# Tuning a minibinder against a calycin-like protein

The target, a calycin-like protein from Pleosporomycetidae: MPLSTEAKQPTPPHFRLPSHIPDSKALPTIGFEAPLEDLFVGEWHMIRLSNRFWKDKRNVRLKYTAAGSYIDDEAFYQTMSSEAVKSMVGKDTQCDGTMGVYLWQGKGLLRVASARWEVLSFTPRTNCRDWMLVFAHGSIFTSPAINLMCRDRVGLDGDDLLFVDEWLAGVPNDKFQMAVHEMADIKRE

The starting binder, 63 residues long: DALKSFISKIDEIDDEDDKYELKKILNDIKAGKHDDKSLKKFIELLFKNGFPDDEIIDFLASL

Predicted starting complex, target first:
Amino acid sequence: MPLSTEAKQPTPPHFRLPSHIPDSKALPTIGFEAPLEDLFVGEWHMIRLSNRFWKDKRNVRLKYTAAGSYIDDEAFYQTMSSEAVKSMVGKDTQCDGTMGVYLWQGKGLLRVASARWEVLSFTPRTNCRDWMLVFAHGSIFTSPAINLMCRDRVGLDGDDLLFVDEWLAGVPNDKFQMAVHEMADIKRE
Amino acid sequence: DALKSFISKIDEIDDEDDKYELKKILNDIKAGKHDDKSLKKFIELLFKNGFPDDEIIDFLASL
């Protein structure tokens, strides 16, 4: 017998400001929890972002693999004009004493391309559409950027997109708002 | 062959000082005599001279 299916409104996600924004240290982070390592290992599809390196790429995915004291970080992508899958390899080391904050460093000669990044929101979902919002500080290749990623290539549910969009629009920082306005959808096939 | 193609693009650079410095650092990279400072300078000079970021990354990853 079918039940009435007025869907429950999903649990609102919890957010924090990136650490470089002055007000983030004065604001309570009630309810925000950075993901434990085993919650975010695996593959994530880039959905929307302001990162200039990724914005002109397609099918951008990150694969995190636990490696003891660090996380192997493998990015896969294609250029718009090629079917060849490219990859970029690095490692993420958790910043000492701070949950959800990592230092990425490229492998080999790419070691000079390092960037600190922070989880701003992580939301597990029962529909396999876990998502997270990440702020990446700049590197030699990129300015600071906001990245939205999801376990599912289709992306976030509409309700979750609304939560993200409303929070992003509300951040009271001009440079952050410039990054928000630069965000673009990543082509996924 | 991709290495030769990248090197030939360096030869096409108009700025003779930048070209000279890029070739000098590239020789150091090939000889394993580079350090992180010179590698950052190499990347900065490539950006200054219009090299796309994905080509720079591909080149460095291939070495």

The site lies mostly on target loops, where Phe53, Leu109, Leu110, Val112, Ile140 and Phe141 offer hydrophobic surface, joined by Met88 from a strand. The target's charged groups here include Arg52, Asp56, Lys57, Lys86 and Arg111. The binder meets the site mainly with helices 3 and 4.

All structures and effects described here come from computation, with no experiment behind them. Each variant changes the binder and is compared with the baseline, the best design so far.

## Variant 1

In helix 4, aspartate 53 changes to glycine and isoleucine 57 to leucine. Both original residues touch target Phe53, and the isoleucine also meets Met88, Leu110 and Phe141.

The pair is predicted to boost binding and becomes the baseline. Leu57 keeps the same partners, Gly53 grazes target Phe141, and binder Asp54 gains a salt bridge to target Arg52. Losing a side chain may let the helix settle better, though neither change is tested alone.

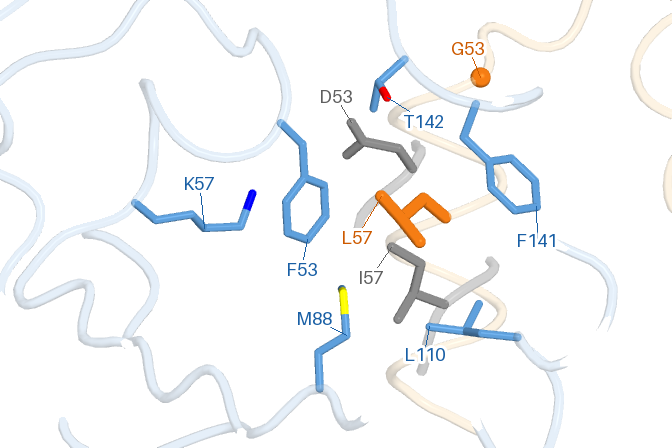
Isoleucine 57 to leucine and aspartate 53 to glycine, with old side chains gray, new ones orange, and target residues, including Phe53 and Phe141, blue. Here and below, any dashes link polar atoms that lie close in one sampled model; the text goes by what most predictions agree on, which may be fewer bonds.

## Variant 2

Glycine 53 changes to phenylalanine and alanine 61 to leucine. The glycine only brushes target Phe141, and the alanine target Tyr77, Ser87 and Met88.

Binding is predicted to diminish sharply. The new phenylalanine reaches target Phe141 and Thr142, and Leu61 meets target Phe53, Met88 and Leu110, but polar links to target Arg111 and Lys86 are lost. Added bulk at either position may shift the binder.

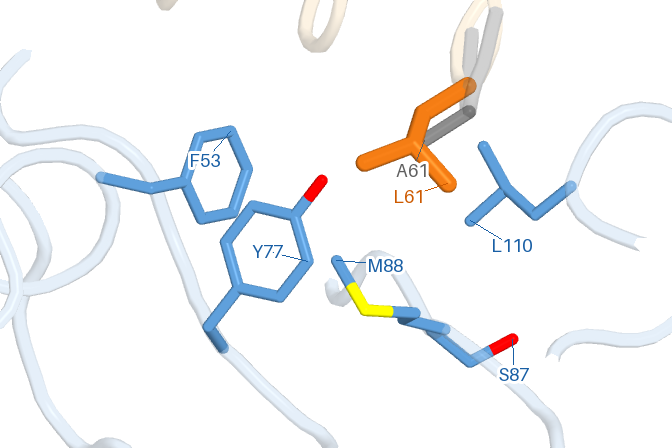
Alanine 61 to leucine, beside target Phe53, Met88 and Leu110.

## Variant 3

Isoleucine 56, resting on target Phe141, changes to valine. Leucine 57, among target Phe53, Met88, Leu110 and Phe141, changes to serine.

This is predicted to be strongly deleterious. Val56 still reaches Phe141, but Ser57 loses the other three partners, probably being too short and polar to cover this hydrophobic patch.

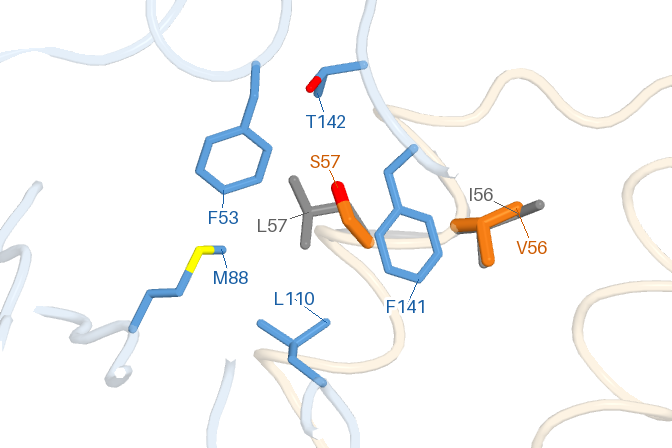
Leucine 57 to serine and isoleucine 56 to valine, with target Phe53, Met88, Leu110 and Phe141.

## Variant 4

Isoleucine 43, touching target Phe141 from helix 3, changes to leucine, while leucine 57, with its four hydrophobic partners, changes to alanine.

The changes are predicted to diminish binding. Leu43 adds target Val112, but Ala57 lets go of target Met88 and Leu110, again suggesting that position 57 needs reach.

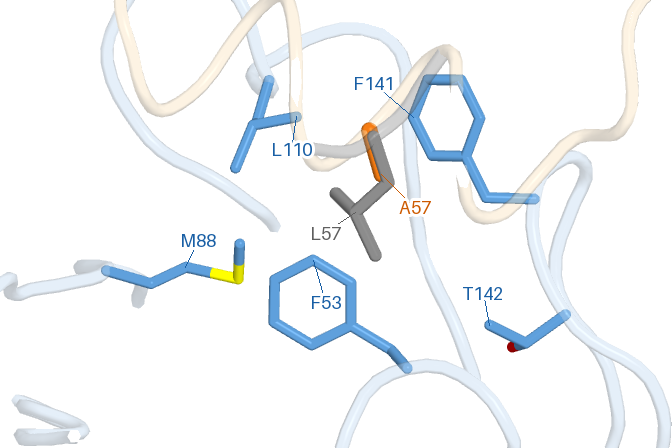
Leucine 57 to alanine, amid target Phe53, Met88, Leu110 and Phe141.

## Variant 5

Glycine 53, close to target Phe141, changes to isoleucine, and aspartate 54 to tyrosine. The aspartate lies against target Phe53 and pairs with Arg52.

Predicted binding is greatly diminished. Ile53 touches target Phe141 and Thr142, while binder Ile56 and Leu57 both lose Phe141. Tyr54 keeps target Phe53 but has no salt bridge. A large residue at 53 may displace its neighbours from the target.

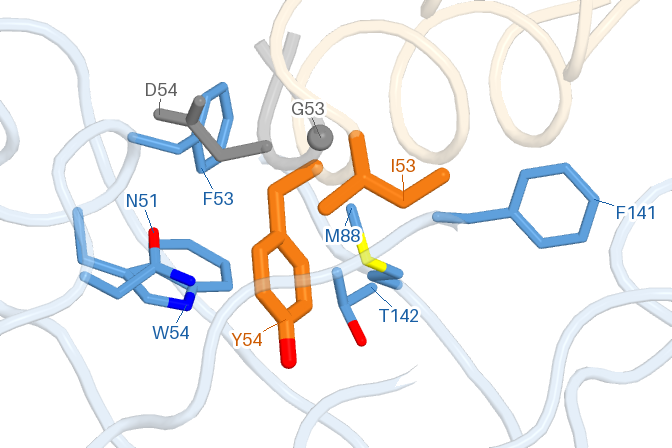
Aspartate 54 to tyrosine and glycine 53 to isoleucine near target Phe53 and Phe141, with the old binder laid onto the new pose.

## Variant 6

Aspartate 54, the partner of target Arg52, changes to phenylalanine. Terminal leucine 63, against target Leu109, changes to valine.

The predicted effect is neutral, so the baseline stays. Phe54 touches Arg52 and forms a backbone hydrogen bond with target Phe141, perhaps offsetting the lost salt bridge. Val63 retains Leu109.

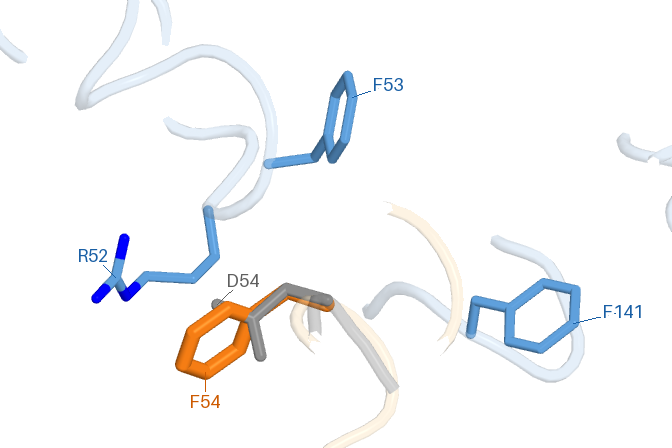
Aspartate 54 to phenylalanine, with target Arg52, Phe53 and Phe141.

## Variant 7

Asparagine 27, in helix 2 and without lasting target contact, changes to alanine.

Binding is predicted to be essentially unchanged, probably because Ala27 also stays off the interface. The salt bridge to target Arg52 disappears, for no evident reason.

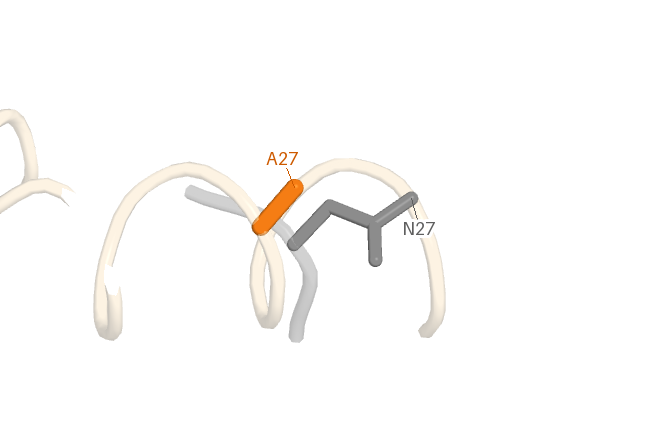
Asparagine 27 to alanine, with no target residue near enough to draw.

## Variant 8

Lysine 40, lying against target Val112, changes to arginine. Leucine 57, contacting target Phe53, Met88, Leu110 and Phe141, changes to glutamine.

Together they are predicted to be beneficial, and both carry forward. Each keeps its partners, and binder Ile43 regains target Ile140. Although polar, glutamine seems long enough to cover surface that serine and alanine miss. The gain could come from either change.

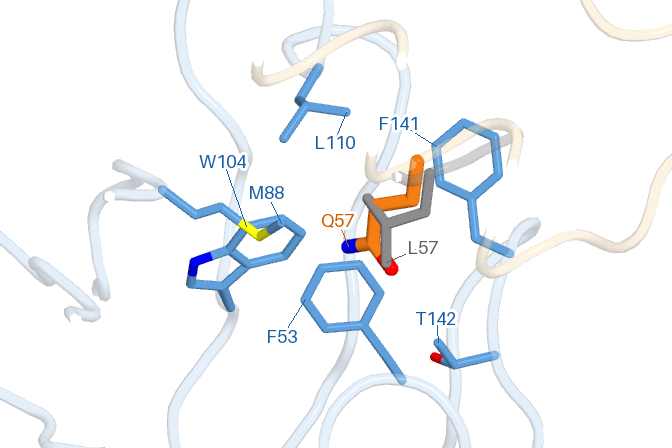
Leucine 57 to glutamine, among target Phe53, Met88, Leu110 and Phe141.

## Variant 9

Isoleucine 56, on target Phe141, changes to tyrosine, and serine 62, hydrogen-bonded to target Lys86, to glutamine.

The combination is predicted to be severely deleterious. No reliable binding arrangement emerges, so contacts cannot explain the result. Crowding by the tyrosine is one possibility.

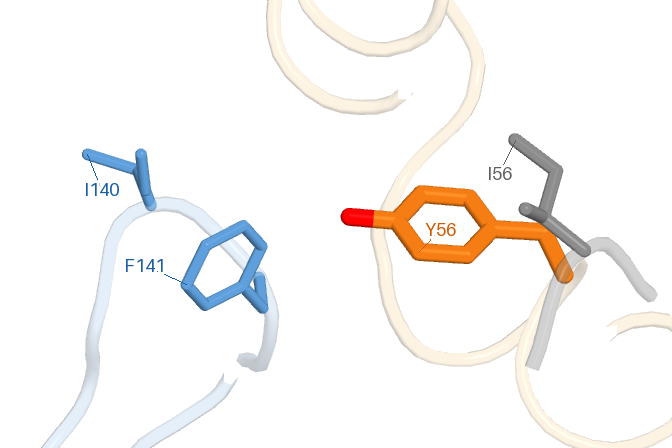
Isoleucine 56 to tyrosine, near target Ile140 and Phe141.

## Variant 10

Alanine 61, now skimming target Met88 and Leu110, changes to leucine.

This single change is predicted to boost binding and joins the baseline. Leu61 nestles against target Phe53, Met88 and Leu110, probably filling spare hydrophobic space. Binder Asp58 switches its salt bridge from target Lys86 to Lys57, approaching the like-charged Asp56. The result points to the phenylalanine as the problem in variant 2, though the baselines differ.

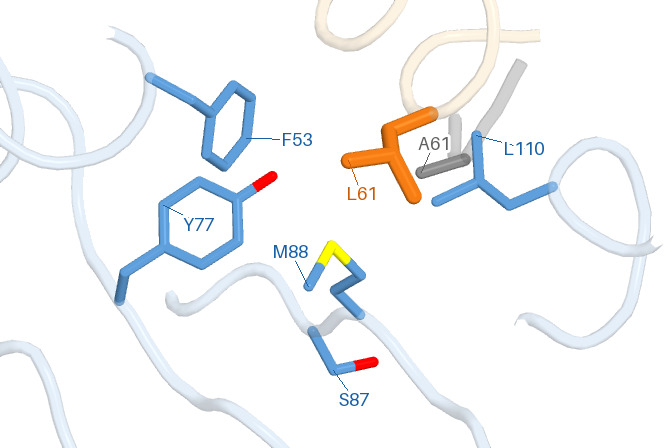
Alanine 61 to leucine, facing target Phe53, Tyr77, Met88 and Leu110.

## Variant 11

Leucines 39 and 60 both change to phenylalanine. The first touches target Leu109 and Val112, the second target Leu109, Leu110 and Phe141.

The predicted effect is deleterious. The rings keep those partners, but binder His34 loses target Leu109 and Arg111. Their bulk may nudge that binder loop away.

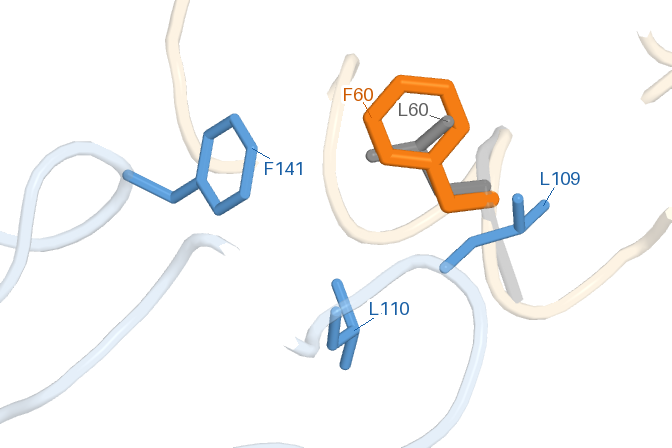
Leucine 60 to phenylalanine, with target Leu109, Leu110 and Phe141.

## Variant 12

Glycine 53, grazing target Phe141, changes to leucine. Leucine 61, against target Phe53, Met88 and Leu110, changes to tyrosine.

These changes are predicted to diminish binding drastically, and the modelled complex is too uncertain to interpret. Either residue may be too large, although every bulky replacement of Gly53 so far accompanies a steep predicted loss.

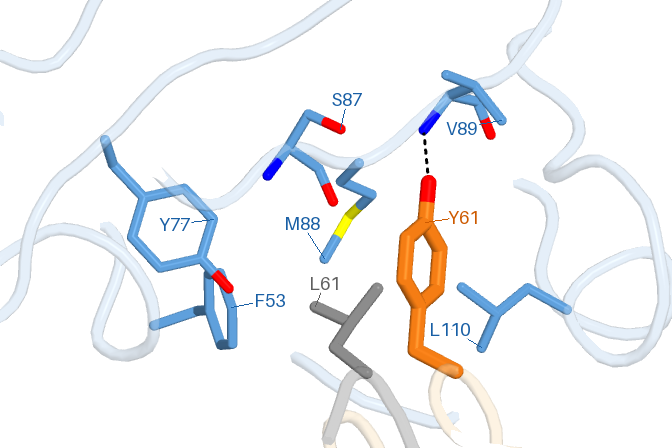
Leucine 61 to tyrosine, beside target Phe53, Tyr77, Met88 and Leu110.

## Variant 13

Histidine 34 changes to alanine and phenylalanine 47 to lysine. The loop histidine touches target Leu109 and hydrogen-bonds to Arg111, while the phenylalanine, in helix 3, leans on target Phe141.

Binding gets a predicted boost, making this the baseline. Ala34 bonds to Arg111 through its own backbone, Lys47 bonds to the backbone of target Ile140, and binder Asp36 regains target Val112. Lysine's amino group plausibly suits an exposed loop carbonyl, but the two contributions cannot be separated.

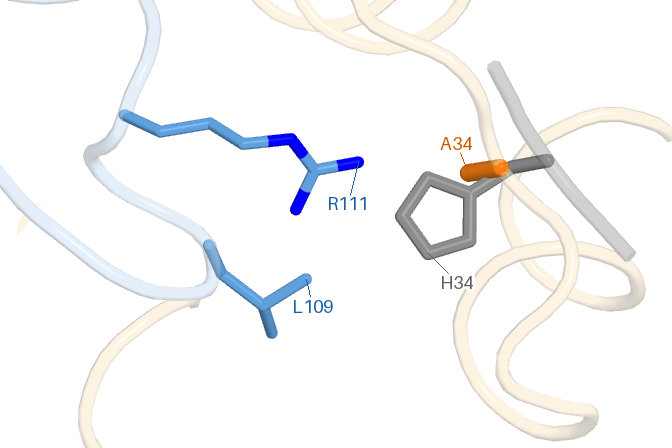
Histidine 34 to alanine, with target Leu109 and Arg111.

## Variant 14

Isoleucine 29, touching target Leu109 from helix 2, changes to valine. Aspartate 58, which meets target Phe53 and Lys57 near Asp56, changes to glycine.

The pair is predicted to be neutral and is not kept. Val29 holds Leu109, Gly58 scarcely reaches the target, and binder Ser62 loses its bond to target Lys86. Removing an attraction and a repulsion together may roughly cancel.

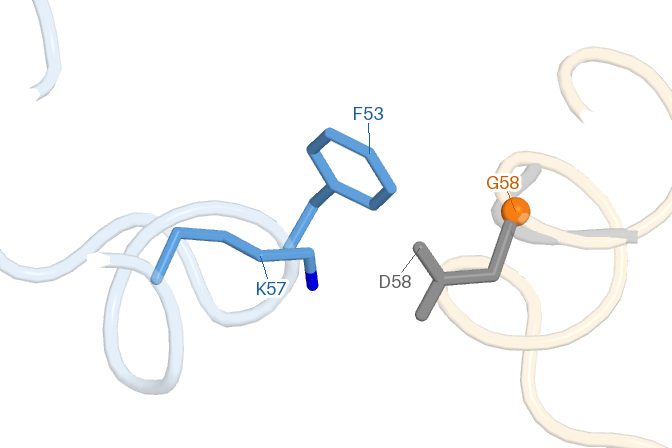
Aspartate 58 to glycine, near target Phe53 and Lys57.

## Variant 15

Aspartate 54 changes to glutamate. The aspartate touches target Phe53, pairs with Arg52 and now shares a backbone hydrogen bond with Phe141.

Predicted binding stays about level, and the baseline stands. Glu54 still touches target Arg52 and Phe53 but loses both polar links, suggesting that they contribute little overall.

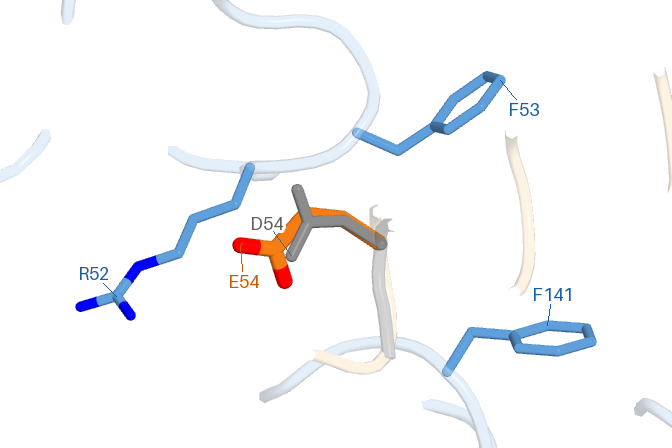
Aspartate 54 to glutamate, beside target Arg52, Phe53 and Phe141.

## Variant 16

Glutamine 57, against target Phe53, Leu110 and Phe141, changes to phenylalanine.

The change is predicted to be highly deleterious. The ring keeps those partners and adds target Met88, yet binder Asp58 and Ser62 lose their links to target Lys57 and Lys86. A rigid ring may fit here only by displacing helix 4.

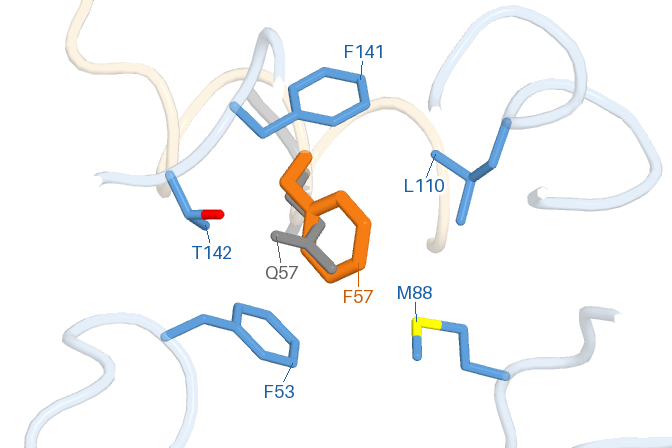
Glutamine 57 to phenylalanine, amid target Phe53, Met88, Leu110 and Phe141.

## What the target wants

The best design is variant 13, predicted to bind far better than the start, with a confidently modelled interface. It carries Ala34, Arg40, Lys47, Gly53, Gln57 and Leu61.

Its sequence: DALKSFISKIDEIDDEDDKYELKKILNDIKAGKADDKSLRKFIELLKKNGFPGDEIQDFLLSL

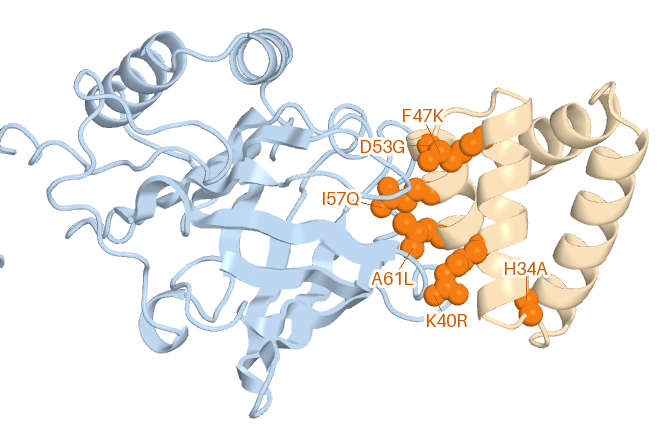
The final complex, with the target pale blue, the binder pale orange, and side chains that differ from the start as orange spheres.

The predictions favor aliphatic side chains on the target's hydrophobic surface: binder Leu39 on Leu109 and Val112, and binder Ile43, Ile56 and Leu60 around Phe141. Leucine at 61, covering target Phe53, Met88 and Leu110, is the only gain shown in isolation. Position 57 suits a medium-sized, flexible residue such as glutamine or leucine, and position 53 suits glycine.

Around this core, the favored design holds target Arg111 with Asp36 and the Ala34 backbone, and the target's Ile140 backbone with Lys47. The salt bridges from binder positions 54 and 58 appear more dispensable.

The predictions argue against phenylalanine at 57. With less certainty, because the changes come in pairs, they also disfavor very short residues at 57, bulk at 53, and aromatic rings at 39, 56, 60 and 61.